# Designing a minibinder against a bacterial DUF6916 domain-containing protein

Target, the DUF6916 domain-containing protein: MVAKLHKQDFEPHLNEQFIVHSNEIGPVEMDLVKVSGQTTGKLESFSLLFCTAEGKAFRHNTCQVTHPAMGDFPLFLGPVDTGKTDGIYYEAVFNYIINNNKEG

Starting binder: MSKAEELLDKIIKEYSSYSEIARAIYDLFLEDGDEEKAEEALEAMYEVLKENKKGNFSSRAIFSAFANTFGAEFADKNDPFRRFLQ

Co-folded model of the target and the binder:
């Protein structure tokens, strides 16, 4: 069985540190600074915003991410312009089609 | 004609600038022989592209949504998609 990542999996870990393993620049410590989400008619969506003080940026890529409670998982991250200067911000987006529930 | 092919044709017709990435997504899941996942992926893409008309999503954000929603299948096959991330 393959478990999906959901908004509720991340909400308890707001403001906690995740280690993002970039192939470009190595491991990067990021703080989860925002979890946003909404459900529209057919689409359940949420986004994660991370912030790092790391001075080097990496381009959009899928990285392995480590968190003590959540373990290891892949996450596609890309830089996003927030207008803020206190770090580099990265966003991950999820979209699930509602009304498709499969039990193995 | 499968439902996945119908969805691909719909995306190509309505969102022609995304036709290459839609074909790449379709081919990805058909290589694995998982037509049901191809249908789910293309339906999700179609819904995301409708949201893109609001100006809230870049092509990279659209790909982020696909990559994160379908997990390991996309994580292992980044190379075909790198040209869309420029």
């Amino acid at each position: 069985m393959v478990a999906k990542l959901h908004k509720q999996d991340f909400e308890p870990h707001l403001n906690e540190q995740f280690i993002v393993h970039s192939n470009e620049i190595g491991p990067v410590e990021m703080d989860l600074v925002k979890v946003s989400g909404q459900t529209t008619g057919k689409l359940e969506s949420f986004s994660l915003l991370f912030c790092t003080a790391e001075g080097k940026a990496f381009r959009h890529n899928t990285c392995q991410v480590t968190h003590p409670a959540m373990g290891d998982f892949p996450l596609f991250l890309g830089p996003v312009d927030t207008g803020k200067t206190d770090g580099i911000y990265y966003e991950a987006v999820f979209n699930y089609i509602i009304n498709n529930n499969k039990e193995g | 004609m499968s439902k996945a092919e119908e969805l691909l044709d719909k995306i190509i017709k309505e969102y022609s600038s995304y036709s290459e990435i839609a074909r790449a997504i379709y081919d990805l899941f058909l290589e694995d022989g998982d037509e049901e996942k191809a249908e789910e992926a293309l339906e999700a893409m179609y819904e995301v592209l409708k949201e893109n008309k609001k100006g809230n999503f870049s092509s990279r954000a659209i790909f982020s949504a696909f990559a994160n929603t379908f997990g390991a299948e996309f994580a292992d096959k980044n190379d075909p998609f790198r040209r869309f991330l420029q």

All structures and effects on binding described here are a prediction model's plausible guesses, not measurements.

## Helix 4 and the loop that follows it

The first candidate carried K77L, at a binder loop position where lysine had no stable contact with the target. It ranked worse, and the starting design remained the running best. The model could not place this variant with confidence, a result that the contacts did not explain.

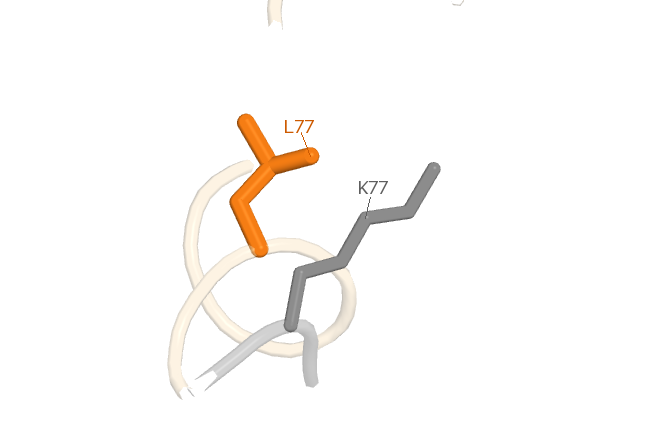
K77L, with no target residue near enough to draw; close-ups show old side chains in gray, new ones in orange and target residues in blue. Throughout, dashed lines are the polar contacts of just the one model drawn; a bond that most other predictions lack is treated as absent in the text.

R60H/E73D/A75S changed helix 4 and the loop. The binder's R60 had rested against target H60 and its A75 against target T62, while its E73 had no lasting partner. The candidate came out ahead in the prediction and became the running best. The new histidine hydrogen-bonded to target H60 and packed against it and G78. Binder D73 and S75 only grazed target T62 and N61, respectively, and binder N78 lost its hydrogen bond to target N61. The histidine may have helped, but its contribution was not isolated.

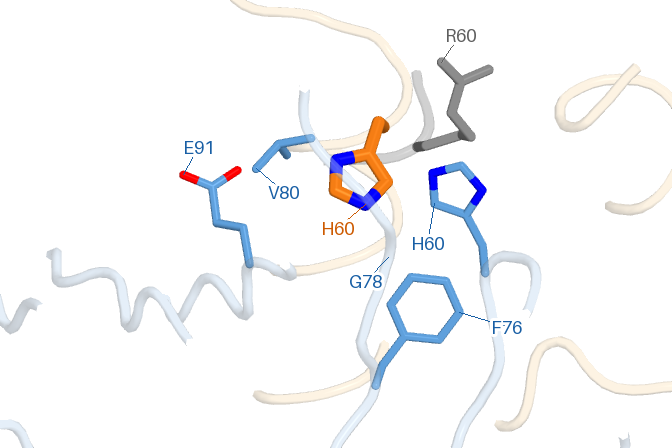
R60H beside target H60, F76, G78, V80 and E91.

H60V then replaced that histidine, with its contacts to target H60 and G78. The mutation was predicted to be tolerated, ranking about the same, and was not kept. Valine still packed against target H60, and binder R82 gained a hydrogen bond to that residue's backbone. The histidine's own hydrogen bond therefore seemed dispensable.

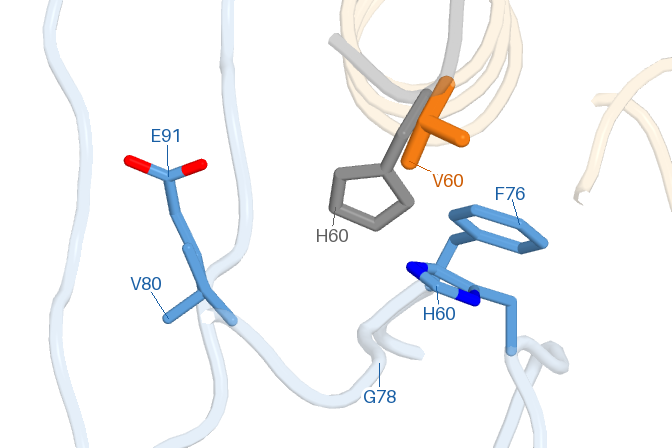
H60V near target H60, F76 and G78.

F63Q/F74H/L85V altered three hydrophobic binder residues: F63 brushed target F76, F74 packed against it, and L85 lay on target H60. This candidate ranked worse and was dropped. No reliable binding pose emerged. Smaller or more polar side chains may have covered this patch less well, or loosened the binder's own packing.

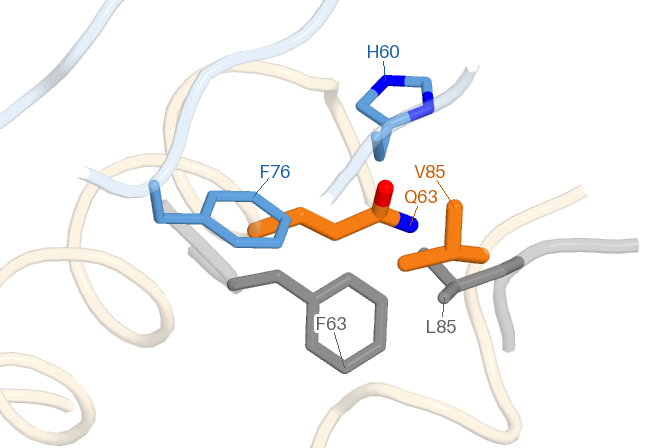
L85V and F63Q near target H60 and F76, with the variant superimposed on the earlier design's pose.

In F63I/A72I, both original residues had made only glancing contacts, binder F63 with target F76 and binder A72 with target T62. The pair was predicted to be advantageous and joined the running best. Binder I63 had no steady partner, but the backbones of binder I72 and F74 hydrogen-bonded to target T62, and binder A65 now reached target F94. Since the gains involved backbone atoms and unchanged residues, a better seating of the helix and loop was a plausible cause.

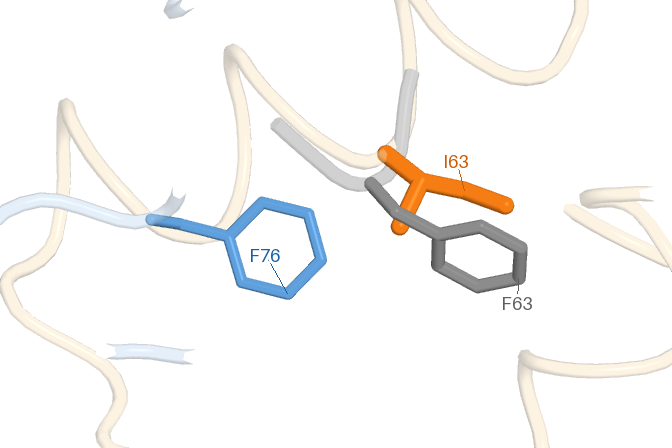
F63I next to target F76.

## Helix 4 against the target strand from V93 to Y96

A65S added a hydroxyl to a helix 4 alanine that packed against target V93, F94 and N95 and shared a backbone hydrogen bond with V93. The ranking was essentially unchanged, so alanine stayed. Serine hydrogen-bonded to the backbone and side chain of target N95 but lost the F94 contact and the bond to V93. These gains and losses may have cancelled.

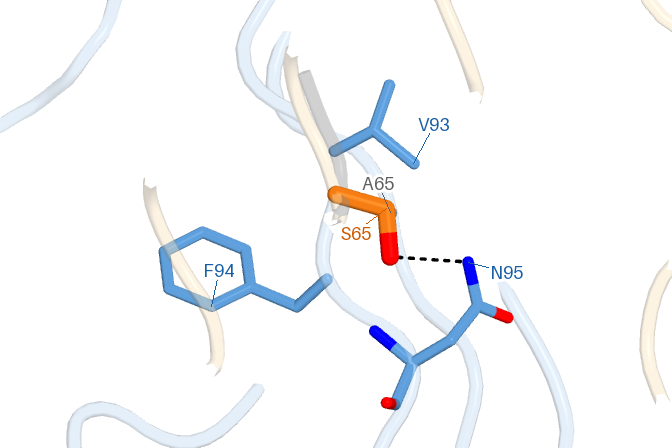
A65S against target V93, F94 and N95.

A65L/I72V/L85F enlarged the same alanine, shortened the isoleucine whose backbone bonded to target T62, and put a ring in place of the leucine on target H60. It came out far behind in the prediction and was discarded. Binder F85 still met target H60, but L65 touched only target N95, and both loop backbone bonds to target T62 disappeared. Leucine may have been too large to let the helix lie close to the strand, although the other mutations could have contributed.

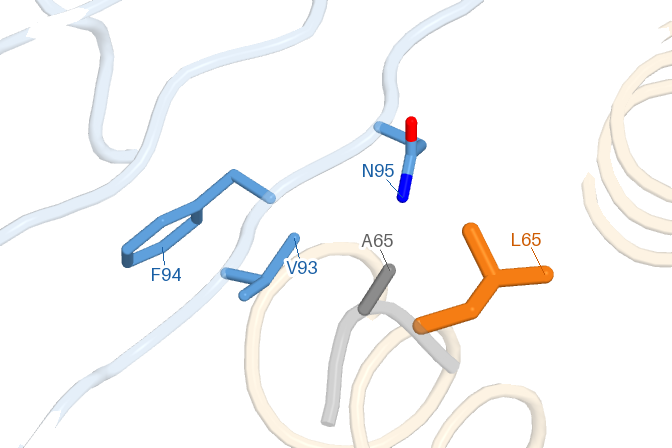
A65L facing target V93, F94 and N95.

Next came A44W/A67L/N68M. Binder A44, in helix 3, touched target I97, and binder A67 touched target F76. Binder N68 packed against target F76 and F94 and hydrogen-bonded to the backbones of F76 and V93. The candidate ranked worse, leaving the running best unchanged.

The new side chains all found partners: W44 touched target I97 and bonded to the N95 backbone, L67 stayed on target F76, and M68 met target L75, F76 and F94. Methionine, however, could not reproduce the hydrogen bonds of an amide. Binder S64 picked up a bond to the target F76 backbone, but binder E51 and F74 lost theirs to target T40 and T62. The added packing apparently did not repay the disturbed polar network.

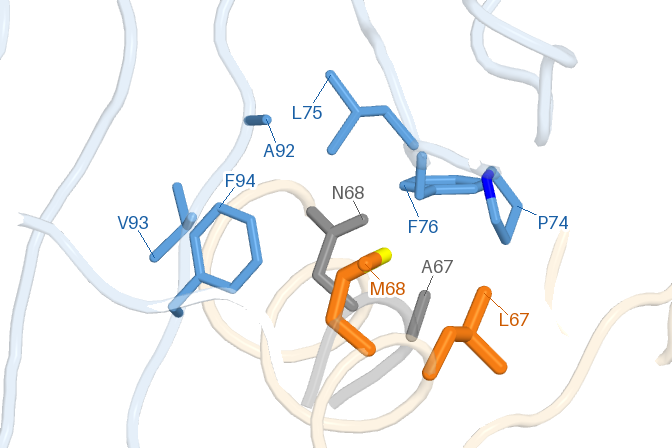
N68M and A67L near target L75, F76, V93 and F94.

H60Q/A65F/T69I changed three residues along helix 4. The histidine had contacted target H60 and G78, and the alanine target V93 to N95. The threonine had bonded to the target N95 backbone while packing against N95 and Y96. The combination was predicted to be severely damaging and was not kept. The model found no convincing pose. Crowding by phenylalanine and loss of the threonine hydroxyl were both possible causes.

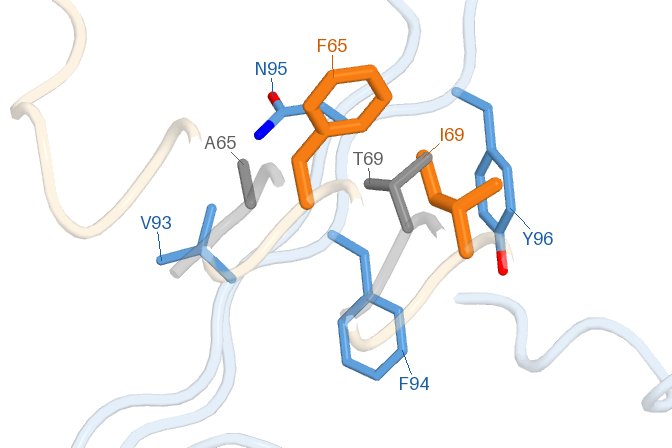
A65F and T69I along target V93, F94, N95 and Y96.

## Helix 3 and the neighbouring helix and loop

V48I added one carbon to a helix 3 valine that lay against target L43 and N95. The candidate ranked far worse, and valine was retained. Isoleucine kept both partners, but binder A65 lost its contact with target F94. This suggested a fit so close that slight extra bulk on helix 3 could unseat helix 4.

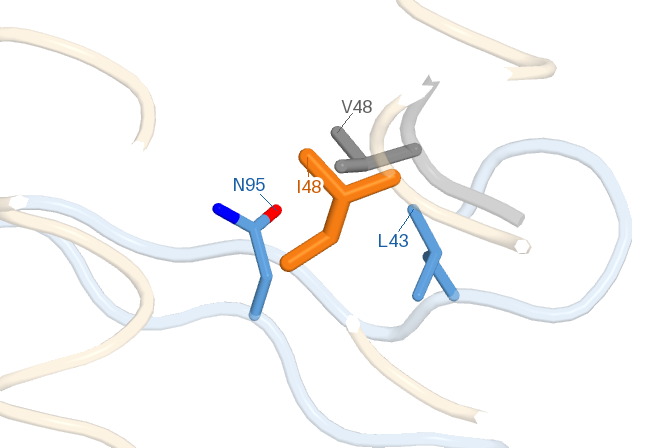
V48I beside target L43 and N95, with the old binder superimposed on the new pose.

K77L was tried again on the current running best, where the loop lysine still had no stable target contact. This time it ranked better and was carried forward. Leucine had no steady partner either, so the contacts offered no explanation. The same mutation could evidently fare differently once its surroundings had changed.

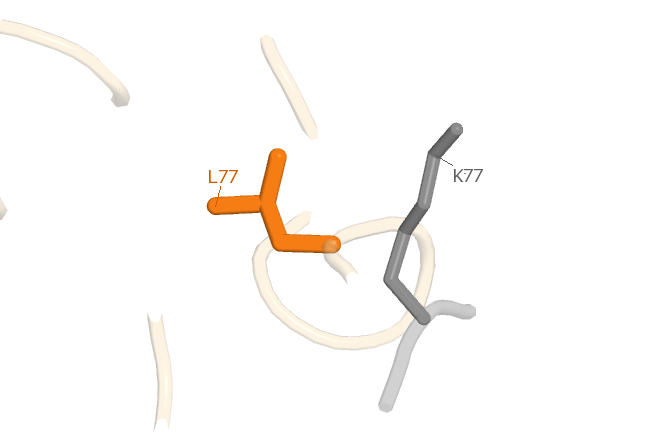
K77L, with no target residue within drawing distance.

A65S was also repeated, replacing the alanine packed against target V93, F94 and N95. It now came out behind in the prediction and was rejected. Serine again bonded to target N95 and lost F94, while the backbone of binder I72 gained a bond to target T62. Taken together, the two serine candidates suggested that extra hydrogen bonds here could at best offset the loss of alanine's close fit.

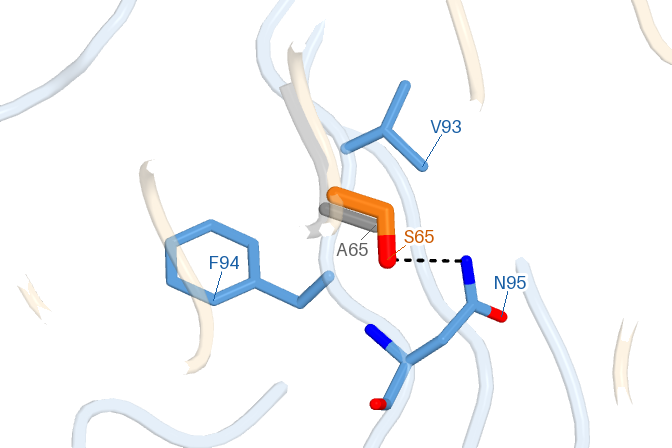
A65S next to target V93, F94 and N95.

E47V replaced a helix 3 glutamate that rested on target L43. The mutation was predicted to be damaging, so glutamate stayed. Valine touched both target L43 and I97, so lost packing was not the explanation. Its lower helix propensity, or the removal of a negative charge near target K42, may have mattered.

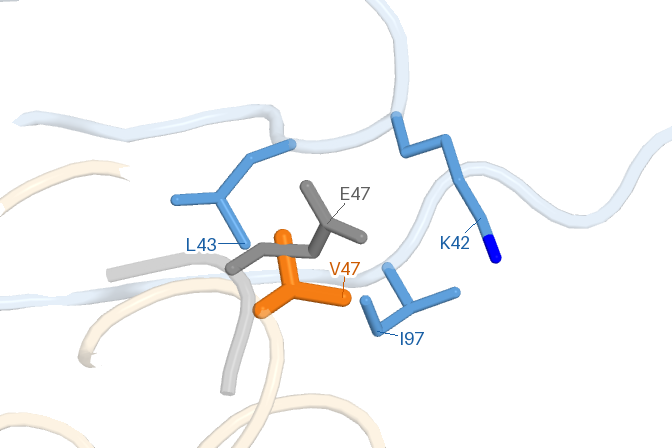
E47V among target K42, L43 and I97.

A44L/E47V/V48I remodelled the helix 3 face that contacted target I97, L43 and N95. It ranked far worse and was set aside. Binder L44 touched target N95 and I97, V47 touched target K42 and L43, and I48 kept only target N95. Meanwhile binder A65 lost target V93 and F94, again suggesting that bulk on helix 3 displaced helix 4. Both E47V and V48I had already been unfavourable alone.

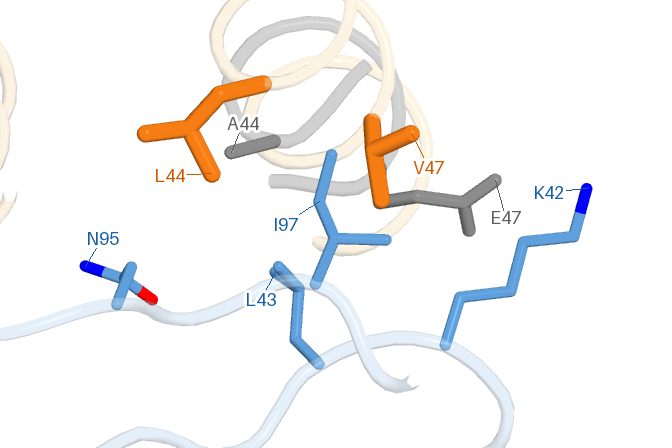
A44L and E47V near target K42, L43, N95 and I97.

A44L/V48I/I62V combined the mutations facing target I97, L43 and N95 with one at a helix 4 isoleucine that had no persistent target contact. The prediction put this candidate far behind the running best, which stood. Binder L44 added target N95, I48 kept valine's partners, and V62 made no steady contact. Binder E51 traded its bond to target T40 for packing on target L43, and binder A65 again lost target F94. V48I alone might have accounted for the drop.

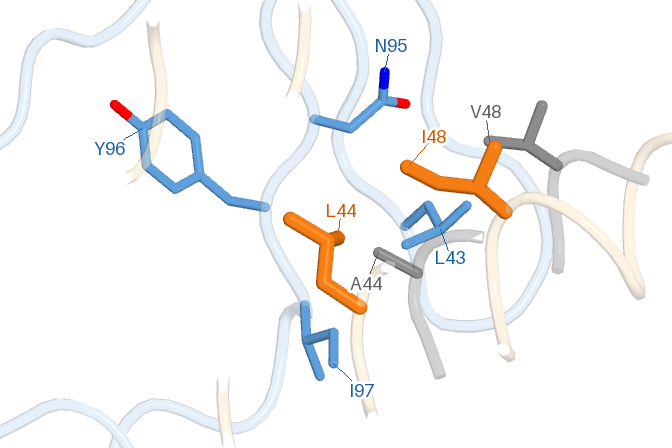
A44L and V48I facing target L43, N95, Y96 and I97.

## The margins and centre of the interface

E43L/E51Y/D73Y replaced three acidic binder residues. In helix 3, E43 packed against target I97 and E51 hydrogen-bonded to target T40; in the loop, D73 lay on target T62. The candidate ranked better and became the running best.

Binder L43 gave target I97 a nonpolar partner. Binder Y51 packed against target Q38 and T40 and hydrogen-bonded to Q38, while binder Y73 covered target T62 and P74. These outer positions seemed to have room for large side chains, though this candidate could not apportion the benefit among them.

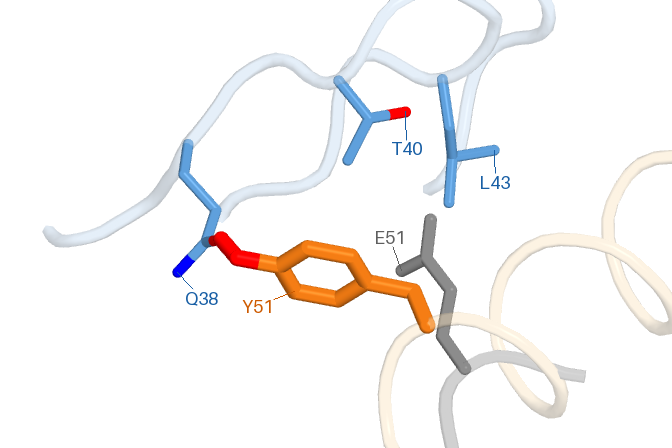
E51Y beside target Q38, T40 and L43.

L43E returned only the binder leucine on target I97 to glutamate. The reversal was predicted to be highly damaging, and leucine was kept. The complex could no longer be modelled with confidence. This isolated the leucine as important in this design, probably because it covered a hydrophobic side chain without bringing a charge against it.

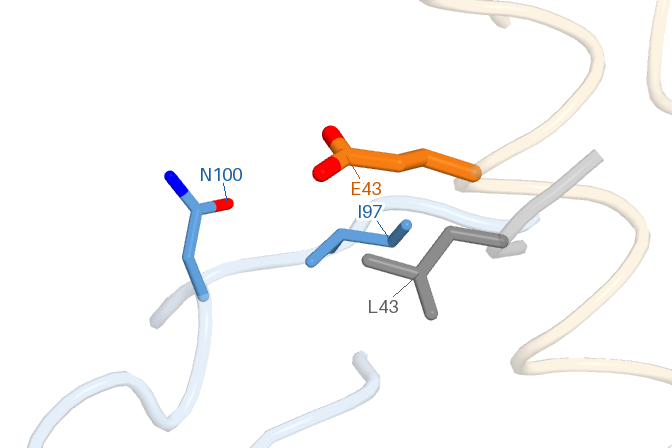
L43E near target I97 and N100.

E47V/A65S/Y73D changed the glutamate on target K42 and L43, the alanine on target V93 to N95, and the tyrosine on target T62 and P74. It came out far behind in the prediction and was not adopted. Binder V47 moved onto target I97, S65 bonded to target N95 but lost F94, and D73 kept only target T62. Binder L43 also lost target I97, and binder Y51 lost target T40 and its bond to Q38. The damage thus appeared to spread beyond the mutated sites.

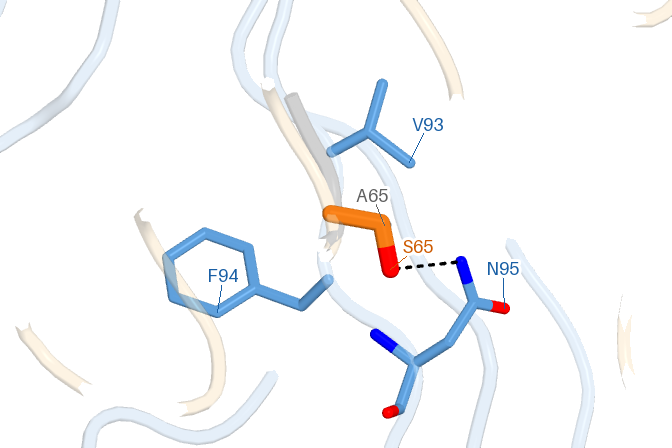
A65S alongside target V93, F94 and N95.

I25V/A44L/A65S altered a helix 2 isoleucine with no regular target contact, the alanine on target I97, and the alanine on target V93 to N95. This candidate ranked far worse and was dropped. Binder V25 remained without a partner, L44 touched target N95 and I97, and S65 retained only target N95. Binder E47 gained target I97, while binder V48 lost target L43. The larger residue at 44 may have disturbed the close fit, but it was never tested alone.

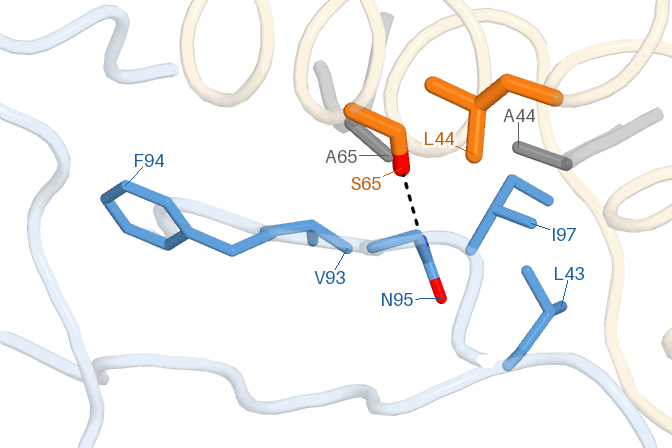
A44L and A65S near target L43, V93, F94, N95 and I97.

## What the target wants from a binder

The best design overall carried E43L/E51Y/R60H/F63I/A72I/E73Y/A75S/K77L. It ranked far better than the starting binder, and its interface was predicted with confidence.

Final binder: MSKAEELLDKIIKEYSSYSEIARAIYDLFLEDGDEEKAEEALLAMYEVLKYNKKGNFSSHAIISAFANTFGIYFSDLNDPFRRFLQ

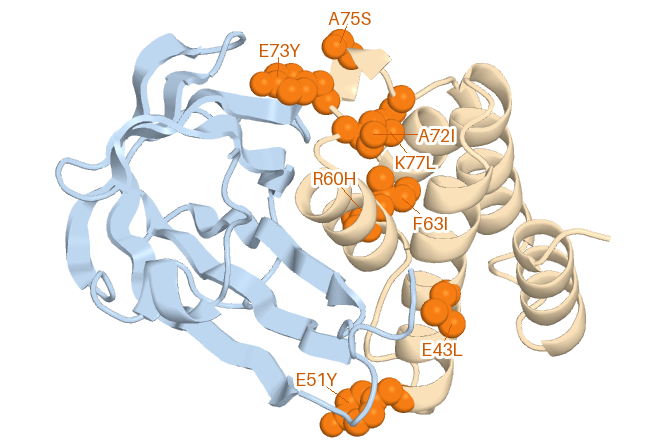
The final complex, with the target in pale blue, the binder in pale orange and side chains that differ from the start as orange spheres.

At the centre, the predictions favoured small residues and hydrogen bonds to the target's backbone. Binder A65 fitted against target V93 to N95, binder V48 against target L43 and N95, and binder A44 against target I97. Binder S64 bonded to the backbone of target V93, N68 to those of F76 and V93, and T69 to that of N95. These polar residues were part of every running best, although none was tested alone.

Around this centre, the predictions favoured larger nonpolar or aromatic side chains. The clearest case was binder L43 on target I97. Binder Y51 on target Q38 and T40, and Y73 on target T62 and P74, were supported only in combination. Binder F74 and L85 helped cover target F76 and H60. Binder position 60 accepted histidine or valine, and position 47 preferred glutamate to valine.

The predictions argued against glutamate at binder position 43, isoleucine at 48 and serine at 65, and, less directly, against bulky residues at 44 or 65 and the loss of hydrogen-bonding side chains at 68 or 69. Added contacts were generally not favoured when they came at the cost of the close fit between helix 4 and the target strand.